# Ranking antibody variants against ribosomal protein bL12

The starting design was an antibody Fv, with heavy (HC) and light (LC) variable domains, modelled against large ribosomal subunit protein bL12 of Akkermansia muciniphila.

Target sequence: MADINKIAEELGTLTILEAADLVKLLEEKWGVSAAAPVAAAGAAAAPAEAEEEKTEFNVVLTEAGANKIAVIKAVREVKAGLGLVDAKKLVEGTPAVILEAVSKDEANAAKAKLEEAGAKVDVK

Starting design: VH: QVQLVQSGAEVKKPGASVKVSCKASGYTFTDYDMHWVRQAPGQGLEWMGYIIPIDGDTKYNEKFRGKATMTSDTSASTAYMELSSLRSDDTAVYYCARESDSTASVAYWGQGTTVTVSS VL: DIVMTQSPSTLSASVGDRVTITCKASQDISKHLAWYQQKPGKAPKLLISDASTLQSGVPSRFSGSGSGTEFTLTISSLQPDDFATYFCQQIRKLPYTFGQGTKLEIK

Predicted complex (target, then binder):
Amino acid sequence: MADINKIAEELGTLTILEAADLVKLLEEKWGVSAAAPVAAAGAAAAPAEAEEEKTEFNVVLTEAGANKIAVIKAVREVKAGLGLVDAKKLVEGTPAVILEAVSKDEANAAKAKLEEAGAKVDVK
Amino acid sequence: QVQLVQSGAEVKKPGASVKVSCKASGYTFTDYDMHWVRQAPGQGLEWMGYIIPIDGDTKYNEKFRGKATMTSDTSASTAYMELSSLRSDDTAVYYCARESDSTASVAYWGQGTTVTVSS
Amino acid sequence: DIVMTQSPSTLSASVGDRVTITCKASQDISKHLAWYQQKPGKAPKLLISDASTLQSGVPSRFSGSGSGTEFTLTISSLQPDDFATYFCQQIRKLPYTFGQGTKLEIK
Repeated sequence: MADINKIAEELGTLTILEAADLVKLLEEKWGVSAAAPVAAAGAAAAPAEAEEEKTEFNVVLTEAGANKIAVIKAVREVKAGLGLVDAKKLVEGTPAVILEAVSKDEANAAKAKLEEAGAKVDVK
Repeated sequence: QVQLVQSGAEVKKPGASVKVSCKASGYTFTDYDMHWVRQAPGQGLEWMGYIIPIDGDTKYNEKFRGKATMTSDTSASTAYMELSSLRSDDTAVYYCARESDSTASVAYWGQGTTVTVSS
Repeated sequence: DIVMTQSPSTLSASVGDRVTITCKASQDISKHLAWYQQKPGKAPKLLISDASTLQSGVPSRFSGSGSGTEFTLTISSLQPDDFATYFCQQIRKLPYTFGQGTKLEIK
């Protein structure tokens, strides 16, 4: 078993150019590519206060429209785990919050699905 | 008191069909989805689908699409499941189950109907 | 389909033991998980909905916890009536798949 500590001491006597040549020689010898080391940033800059961007959205069913059965089914497609009785209550009790604290993409997908069924929907 | 009473055990040959009934009482039949769940001998539970009694619309587990047909008769407060082109691996206990009051989990179960498919 | 994996498949325990059954989902199901108990020759019985909500008439020694992809059913002090097979079910997304079951046997 090679003495890694002794090898590290010998490598420490190399100039930067000699170390670069050794790396290239080893890459050729072993058939591999060493990634160039990225210089470590020595100082952590204090984080600038970022402007808050809204990342959580609510989906509010504001009007059910003419076809309540279609909207009931759409609500059940977008709100997980919902039974039939509670879906009817939400659609009949507009305005109703359908989803809370979801991503923008999820909120917009839910809005699109509910609007396809004929409902009016706000993303807030 | 919610009660689901299923039709009796069936023995069928491969290629035949069977229609299992599930008569509901103790609640308003059209207020809750009716689910179907199967359990092969010595095996776990498999969700097959549900029927929405308001308009008879269904959601199937794709594994059972074409095998199972779910219907209901709201005037009789009865759900049905027909299994077609029976094979020996359709041998199982088939349950109907009503949704709980607030979630799509199932709170009330029929007693099960054993369907045996043998040559 | 969301795959539900229970562990252990079989668990041997004695009356009075604290037991824990784990259910793991192949993707995030939030808290949309139910637990069922089934005794031989009987229909399943709903114990817990929404991961932690104990159903009416279920003894308080049963509890559920977890969210996302990992869930547990705990029986704090095992009673003779509790020897059964337990199933989890996700109700996040169709099809509403069950776990393969955990058989709890007397030691």

Nothing was tested at the bench; all structures and binding effects were predictions. Numbering is sequential along each chain rather than by an antibody scheme, and antibody residues carry HC or LC.

The heavy chain met the target's basic helical residues with carboxylates. HC Asp55 and HC Asp57 formed salt bridges with target Lys73, HC Asp33 and HC Glu99 with Arg76, and HC Asp31 with Lys88. HC Tyr32 rested against Val85, HC Ile52 against Lys73 and Leu84, and HC Ile54 against Ile69 and Leu84.

Along the target's Ala80–Gly83 loop, HC Ala104 and LC Ile91 made backbone hydrogen bonds with Gly81, while LC Arg92 lay against Ala80.

## 1. HC Glu99Arg and LC Ile91Met

This pair gave a predicted loss relative to the start. HC Glu99 had bridged to target Arg76 and hydrogen-bonded to the Leu84 backbone; arginine paired with Asp86 instead, plausibly repelled by Arg76. LC Met91 only grazed Gly81, which lost its backbone bonds to both chains. Either replacement could have been responsible.

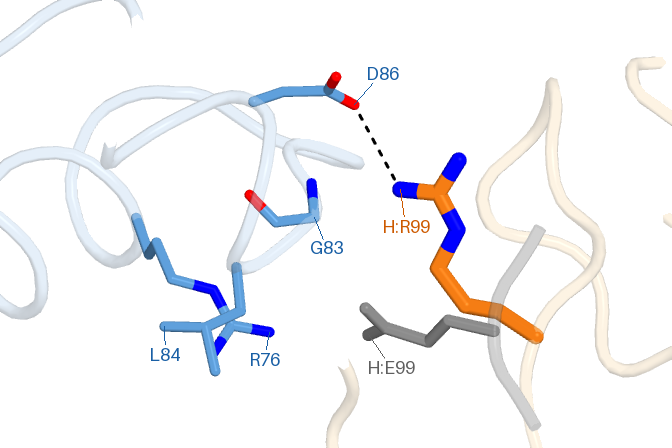
HC Glu99Arg is shown with target Arg76, Gly83, Leu84 and Asp86, with the old side chain gray, the new one orange and target residues blue. Dashes in these pictures mark polar contacts in a single prediction; some don't hold up in repeat predictions, and the text doesn't count them.

## 2. HC Ala104Lys

Lysine here brought a predicted loss. The alanine in CDR-H3 had shared a backbone bond with target Gly81, whereas the variant could not be placed reliably. A long, charged side chain may have fitted poorly so near the target loop.

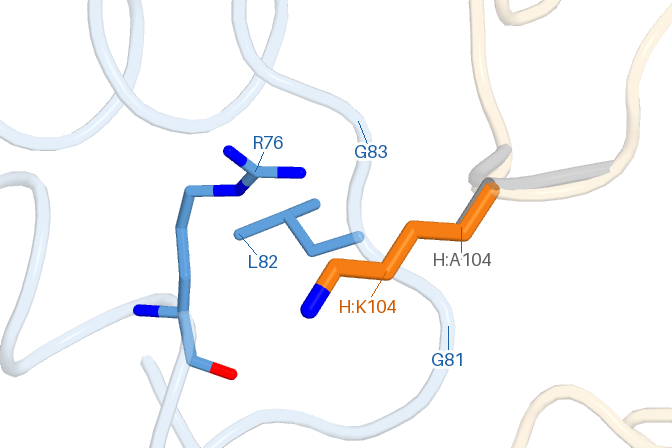
HC Ala104Lys is laid onto the earlier pose, beside target Arg76, Gly81, Leu82 and Gly83.

## 3. HC Asp33Phe, HC Asp55Trp and LC Arg92Ser

A large predicted loss followed. Bulky aromatics replaced acidic partners of target Arg76 and Lys73, and serine shortened the side chain beside Ala80. Lost charge pairing was a plausible cause, but no dependable pose emerged to confirm it.

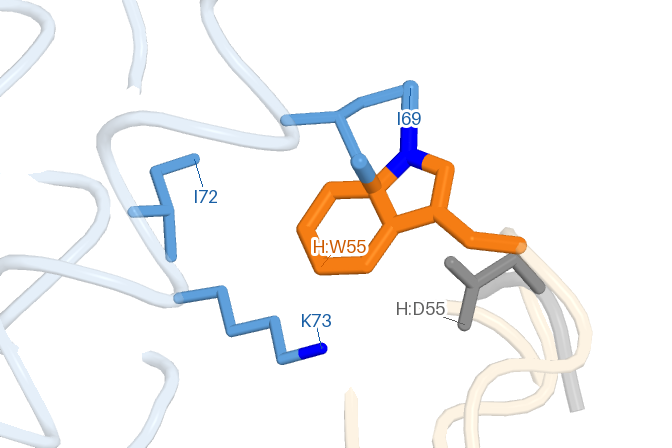
HC Asp55Trp appears with target Ile69, Ile72 and Lys73.

## 4. HC Tyr50His and HC Glu99Ile

This candidate suffered a large predicted loss, and its placement was uncertain. HC Tyr50 had only brushed target Arg76, while HC Glu99 had engaged both Arg76 and the Leu84 backbone. Isoleucine's side chain can make neither polar interaction, making it the likelier culprit, though it was never tried alone.

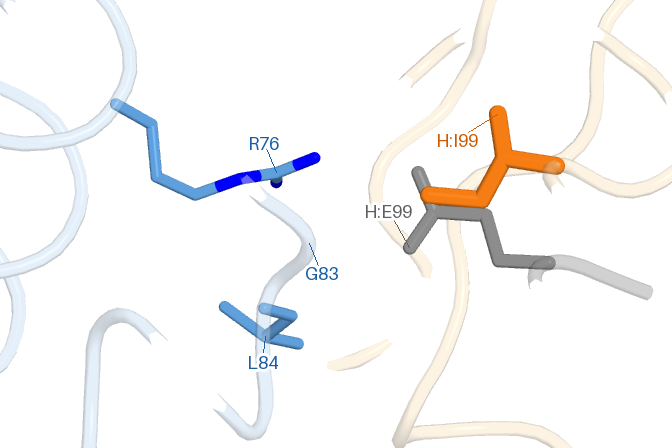
HC Glu99Ile is drawn with target Arg76, Gly83 and Leu84.

## 5. HC Asp101Asn

Predicted binding was essentially unchanged, and the start remained the best design so far. Acid and amide alike made only glancing contact with target Val85 and Asp86, suggesting that this CDR-H3 charge mattered little. New packing between HC Glu99 and Gly83 brought no evident benefit.

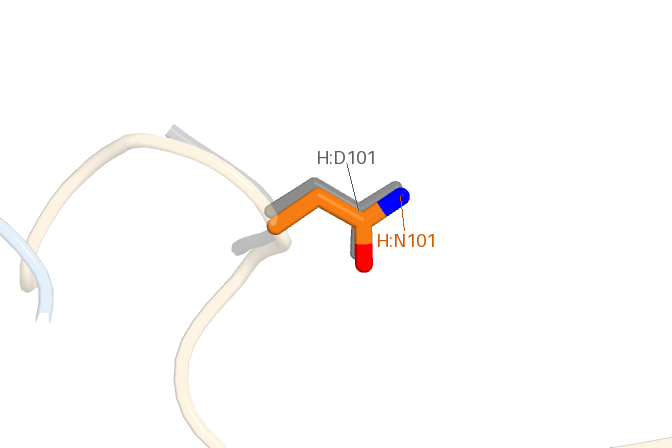
HC Asp101Asn is shown with no target residue near enough to draw.

## 6. HC Asp55Thr

On its own, this replacement caused a large predicted loss. The CDR-H2 aspartate had paired with target Lys73, and with threonine no trustworthy pose was found. A neutral hydroxyl apparently could not stand in for the carboxylate.

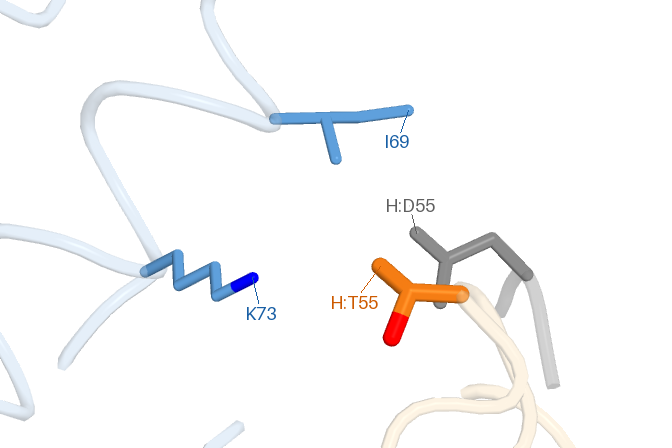
HC Asp55Thr appears beside target Ile69 and Lys73.

## 7. HC Ala104Pro

Proline produced a large predicted gain, making this the best design so far. Alanine's backbone bond to target Gly81 gave way to packing against Gly81 and Leu82. HC Ser102 gained a backbone bond to Gly83, HC Asp33 settled against Leu84, and LC His32 against Gly81.

The gain came despite losing the HC Asp31 bridge to Lys88, the HC Ile52 contact with Leu84 and the LC Ile91 bond to Gly81. Proline restricts backbone rotation, so it may have held CDR-H3 in a shape matching the target loop.

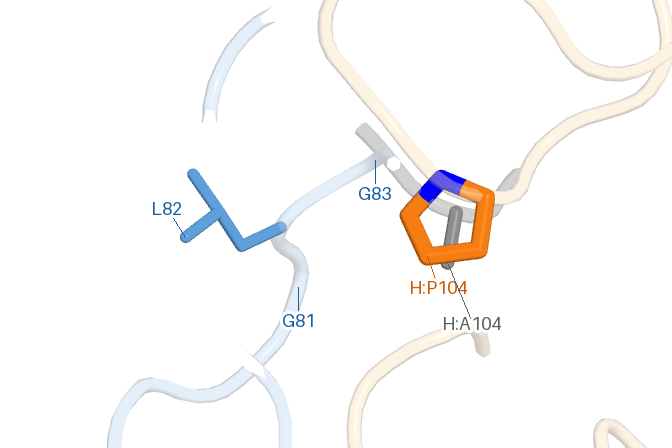
HC Ala104Pro is shown with target Gly81, Leu82 and Gly83.

## 8. HC Tyr50Thr, HC Asp57Asn and HC Lys59Ile

Added to the proline design, these CDR-H2 replacements led to a large predicted loss and an unresolved pose. HC Tyr50 and HC Lys59 had scarcely reached target Arg76 and Glu77, respectively, but HC Asp57 had bridged to Lys73. Neutralizing that acid may have hurt most, although its effect was not isolated.

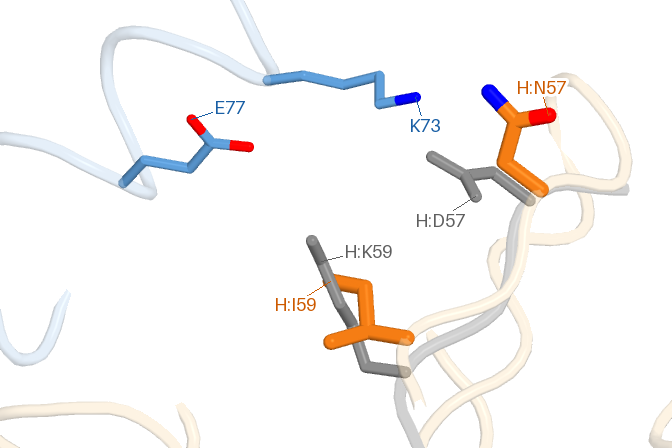
HC Asp57Asn and HC Lys59Ile appear with target Lys73 and Glu77.

## 9. HC Ser100Leu and LC Arg92His

Together these yielded a predicted gain, and both were carried forward. Neither serine nor leucine at HC position 100 touched the target consistently, and LC His92 lay against Ala80 as arginine had. Nearby, HC Asp101 gained packing against Val85 and a backbone bond to Asp86. An indirect adjustment of CDR-H3 could explain the gain, but neither replacement could be credited alone.

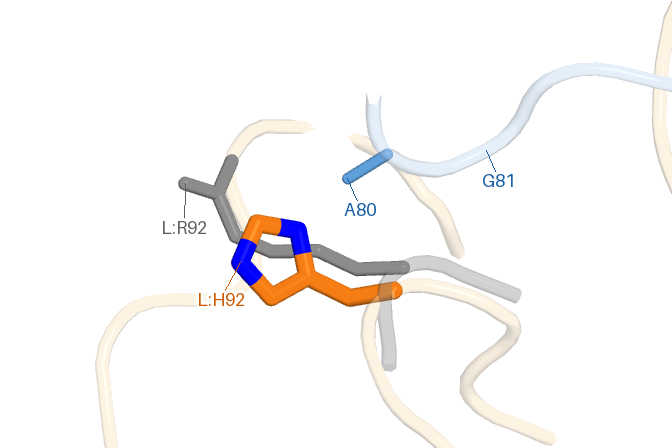
LC Arg92His is drawn beside target Ala80 and Gly81.

## 10. HC Tyr32Trp and HC Asp33Val

The prediction stayed about level, so this CDR-H1 pair was not kept. Tryptophan preserved tyrosine's contact with target Val85. Valine gave up the Arg76 salt bridge but still sat against Leu84. That bridge seemed dispensable, unless the tryptophan masked its loss.

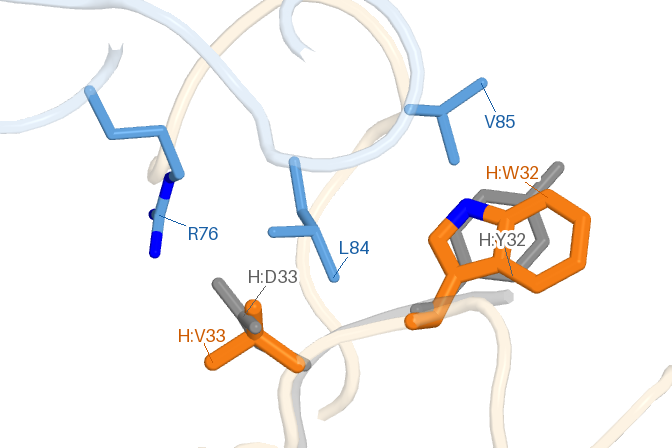
HC Asp33Val and HC Tyr32Trp are shown with target Arg76, Leu84 and Val85.

## 11. LC His92Leu

The result was a predicted loss. Both side chains rested against target Ala80 from CDR-L3, so the contacts did not explain the difference.

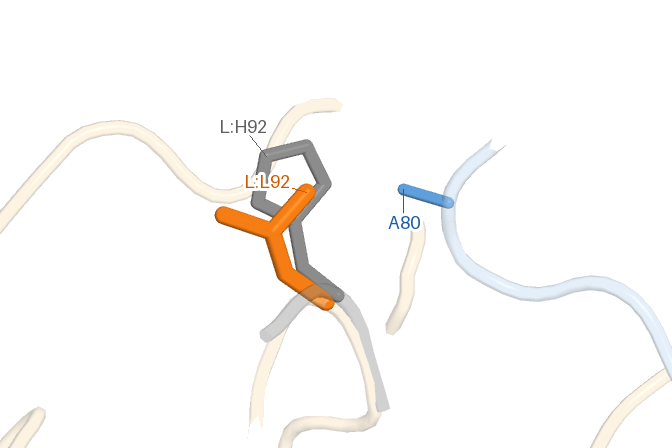
LC His92Leu appears beside target Ala80.

## 12. HC Asp55Gln

Glutamine incurred a large predicted loss. The bridge to target Lys73 vanished, with no lasting contact in its place. HC Ile54 also lost its packing against Ile69, and HC Asp57 against Lys73. As with threonine, the missing charge was the likely cause, and the aspartate may also have helped position its neighbours.

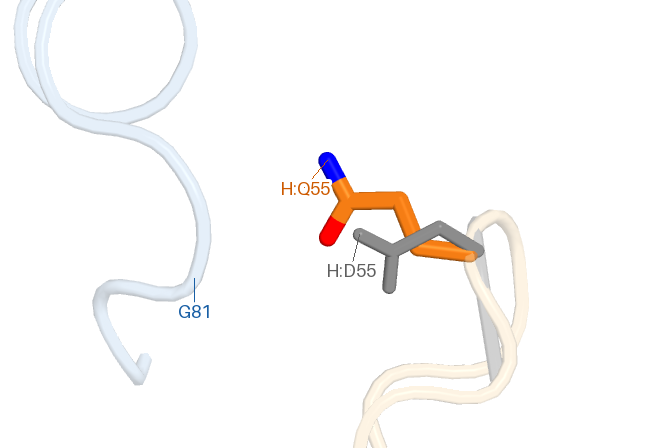
HC Asp55Gln is shown with target Gly81, the old binder laid onto the new pose.

## 13. HC Asp33His

This candidate showed a large predicted loss. Histidine hydrogen-bonded to and lay against target Arg76, replacing aspartate's salt bridge and Leu84 contact. HC Glu99 lost its bond to the Leu84 backbone, HC Asp57 lost its packing against Lys73, and the HC Asp101 backbone bond moved from Asp86 to Val85. Since neutral valine had been tolerated, the ring's bulk seemed a better explanation than lost charge.

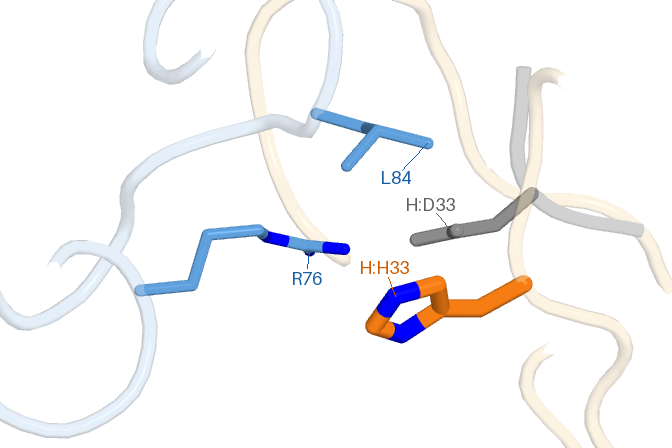
HC Asp33His is drawn with target Arg76 and Leu84.

## 14. HC Asp33Val, HC Ala107Leu and LC Ile91Val

These replacements delivered a predicted gain, and all were kept. HC Val33 retained the contact with target Leu84 without bridging to Arg76. As before, HC position 107 made no consistent contact and LC position 91 only skimmed Gly81. LC His32 gained a hydrogen bond to the Ala80 backbone, perhaps reflecting better seating, but no single replacement could be assigned the gain.

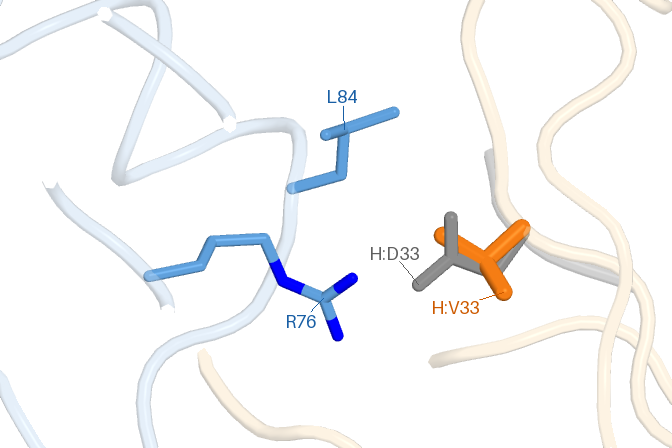
HC Asp33Val appears with target Arg76 and Leu84.

## The final design and what the target wants

Candidate 14 ranked best overall, with a confidently modelled interface and a large predicted gain over the start. It carried HC Asp33Val, HC Ser100Leu, HC Ala104Pro, HC Ala107Leu, LC Ile91Val and LC Arg92His.

Final design: VH: QVQLVQSGAEVKKPGASVKVSCKASGYTFTDYVMHWVRQAPGQGLEWMGYIIPIDGDTKYNEKFRGKATMTSDTSASTAYMELSSLRSDDTAVYYCARELDSTPSVLYWGQGTTVTVSS VL: DIVMTQSPSTLSASVGDRVTITCKASQDISKHLAWYQQKPGKAPKLLISDASTLQSGVPSRFSGSGSGTEFTLTISSLQPDDFATYFCQQVHKLPYTFGQGTKLEIK

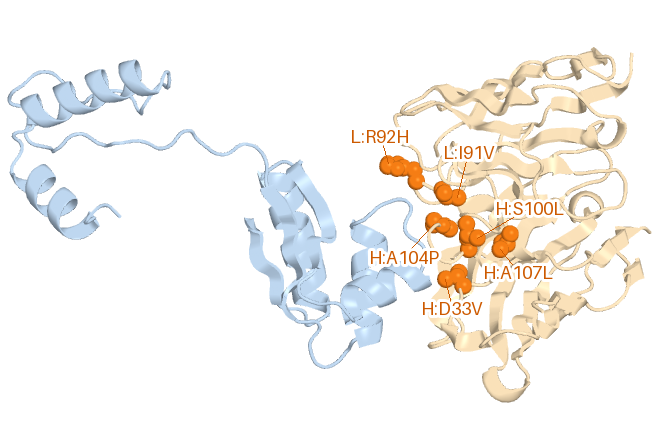
The final complex shows the target in pale blue and the binder in pale orange, with side chains that differ from the start as orange spheres.

The predictions favored acids facing the target's basic residues: HC Asp55 and HC Asp57 at Lys73, and HC Glu99 at Arg76, which HC Tyr50 also hydrogen-bonded in the final design. The evidence was cleanest for HC Asp55, the only one of these replaced alone.

Along the target loop they favored proline at HC position 104, supported by LC His32, LC His92 and the HC Ser102 backbone. HC Tyr32, HC Val33 and HC Ile54 supplied nonpolar surfaces for Val85, Leu84 and Ile69, while the HC Asp101 backbone bonded to Asp86.

They argued against removing the acids at HC positions 55 and, less certainly, 57 and 99. They also disfavored lysine at HC position 104, leucine at LC position 92, and rings at HC position 33, where compact aspartate or valine fared better.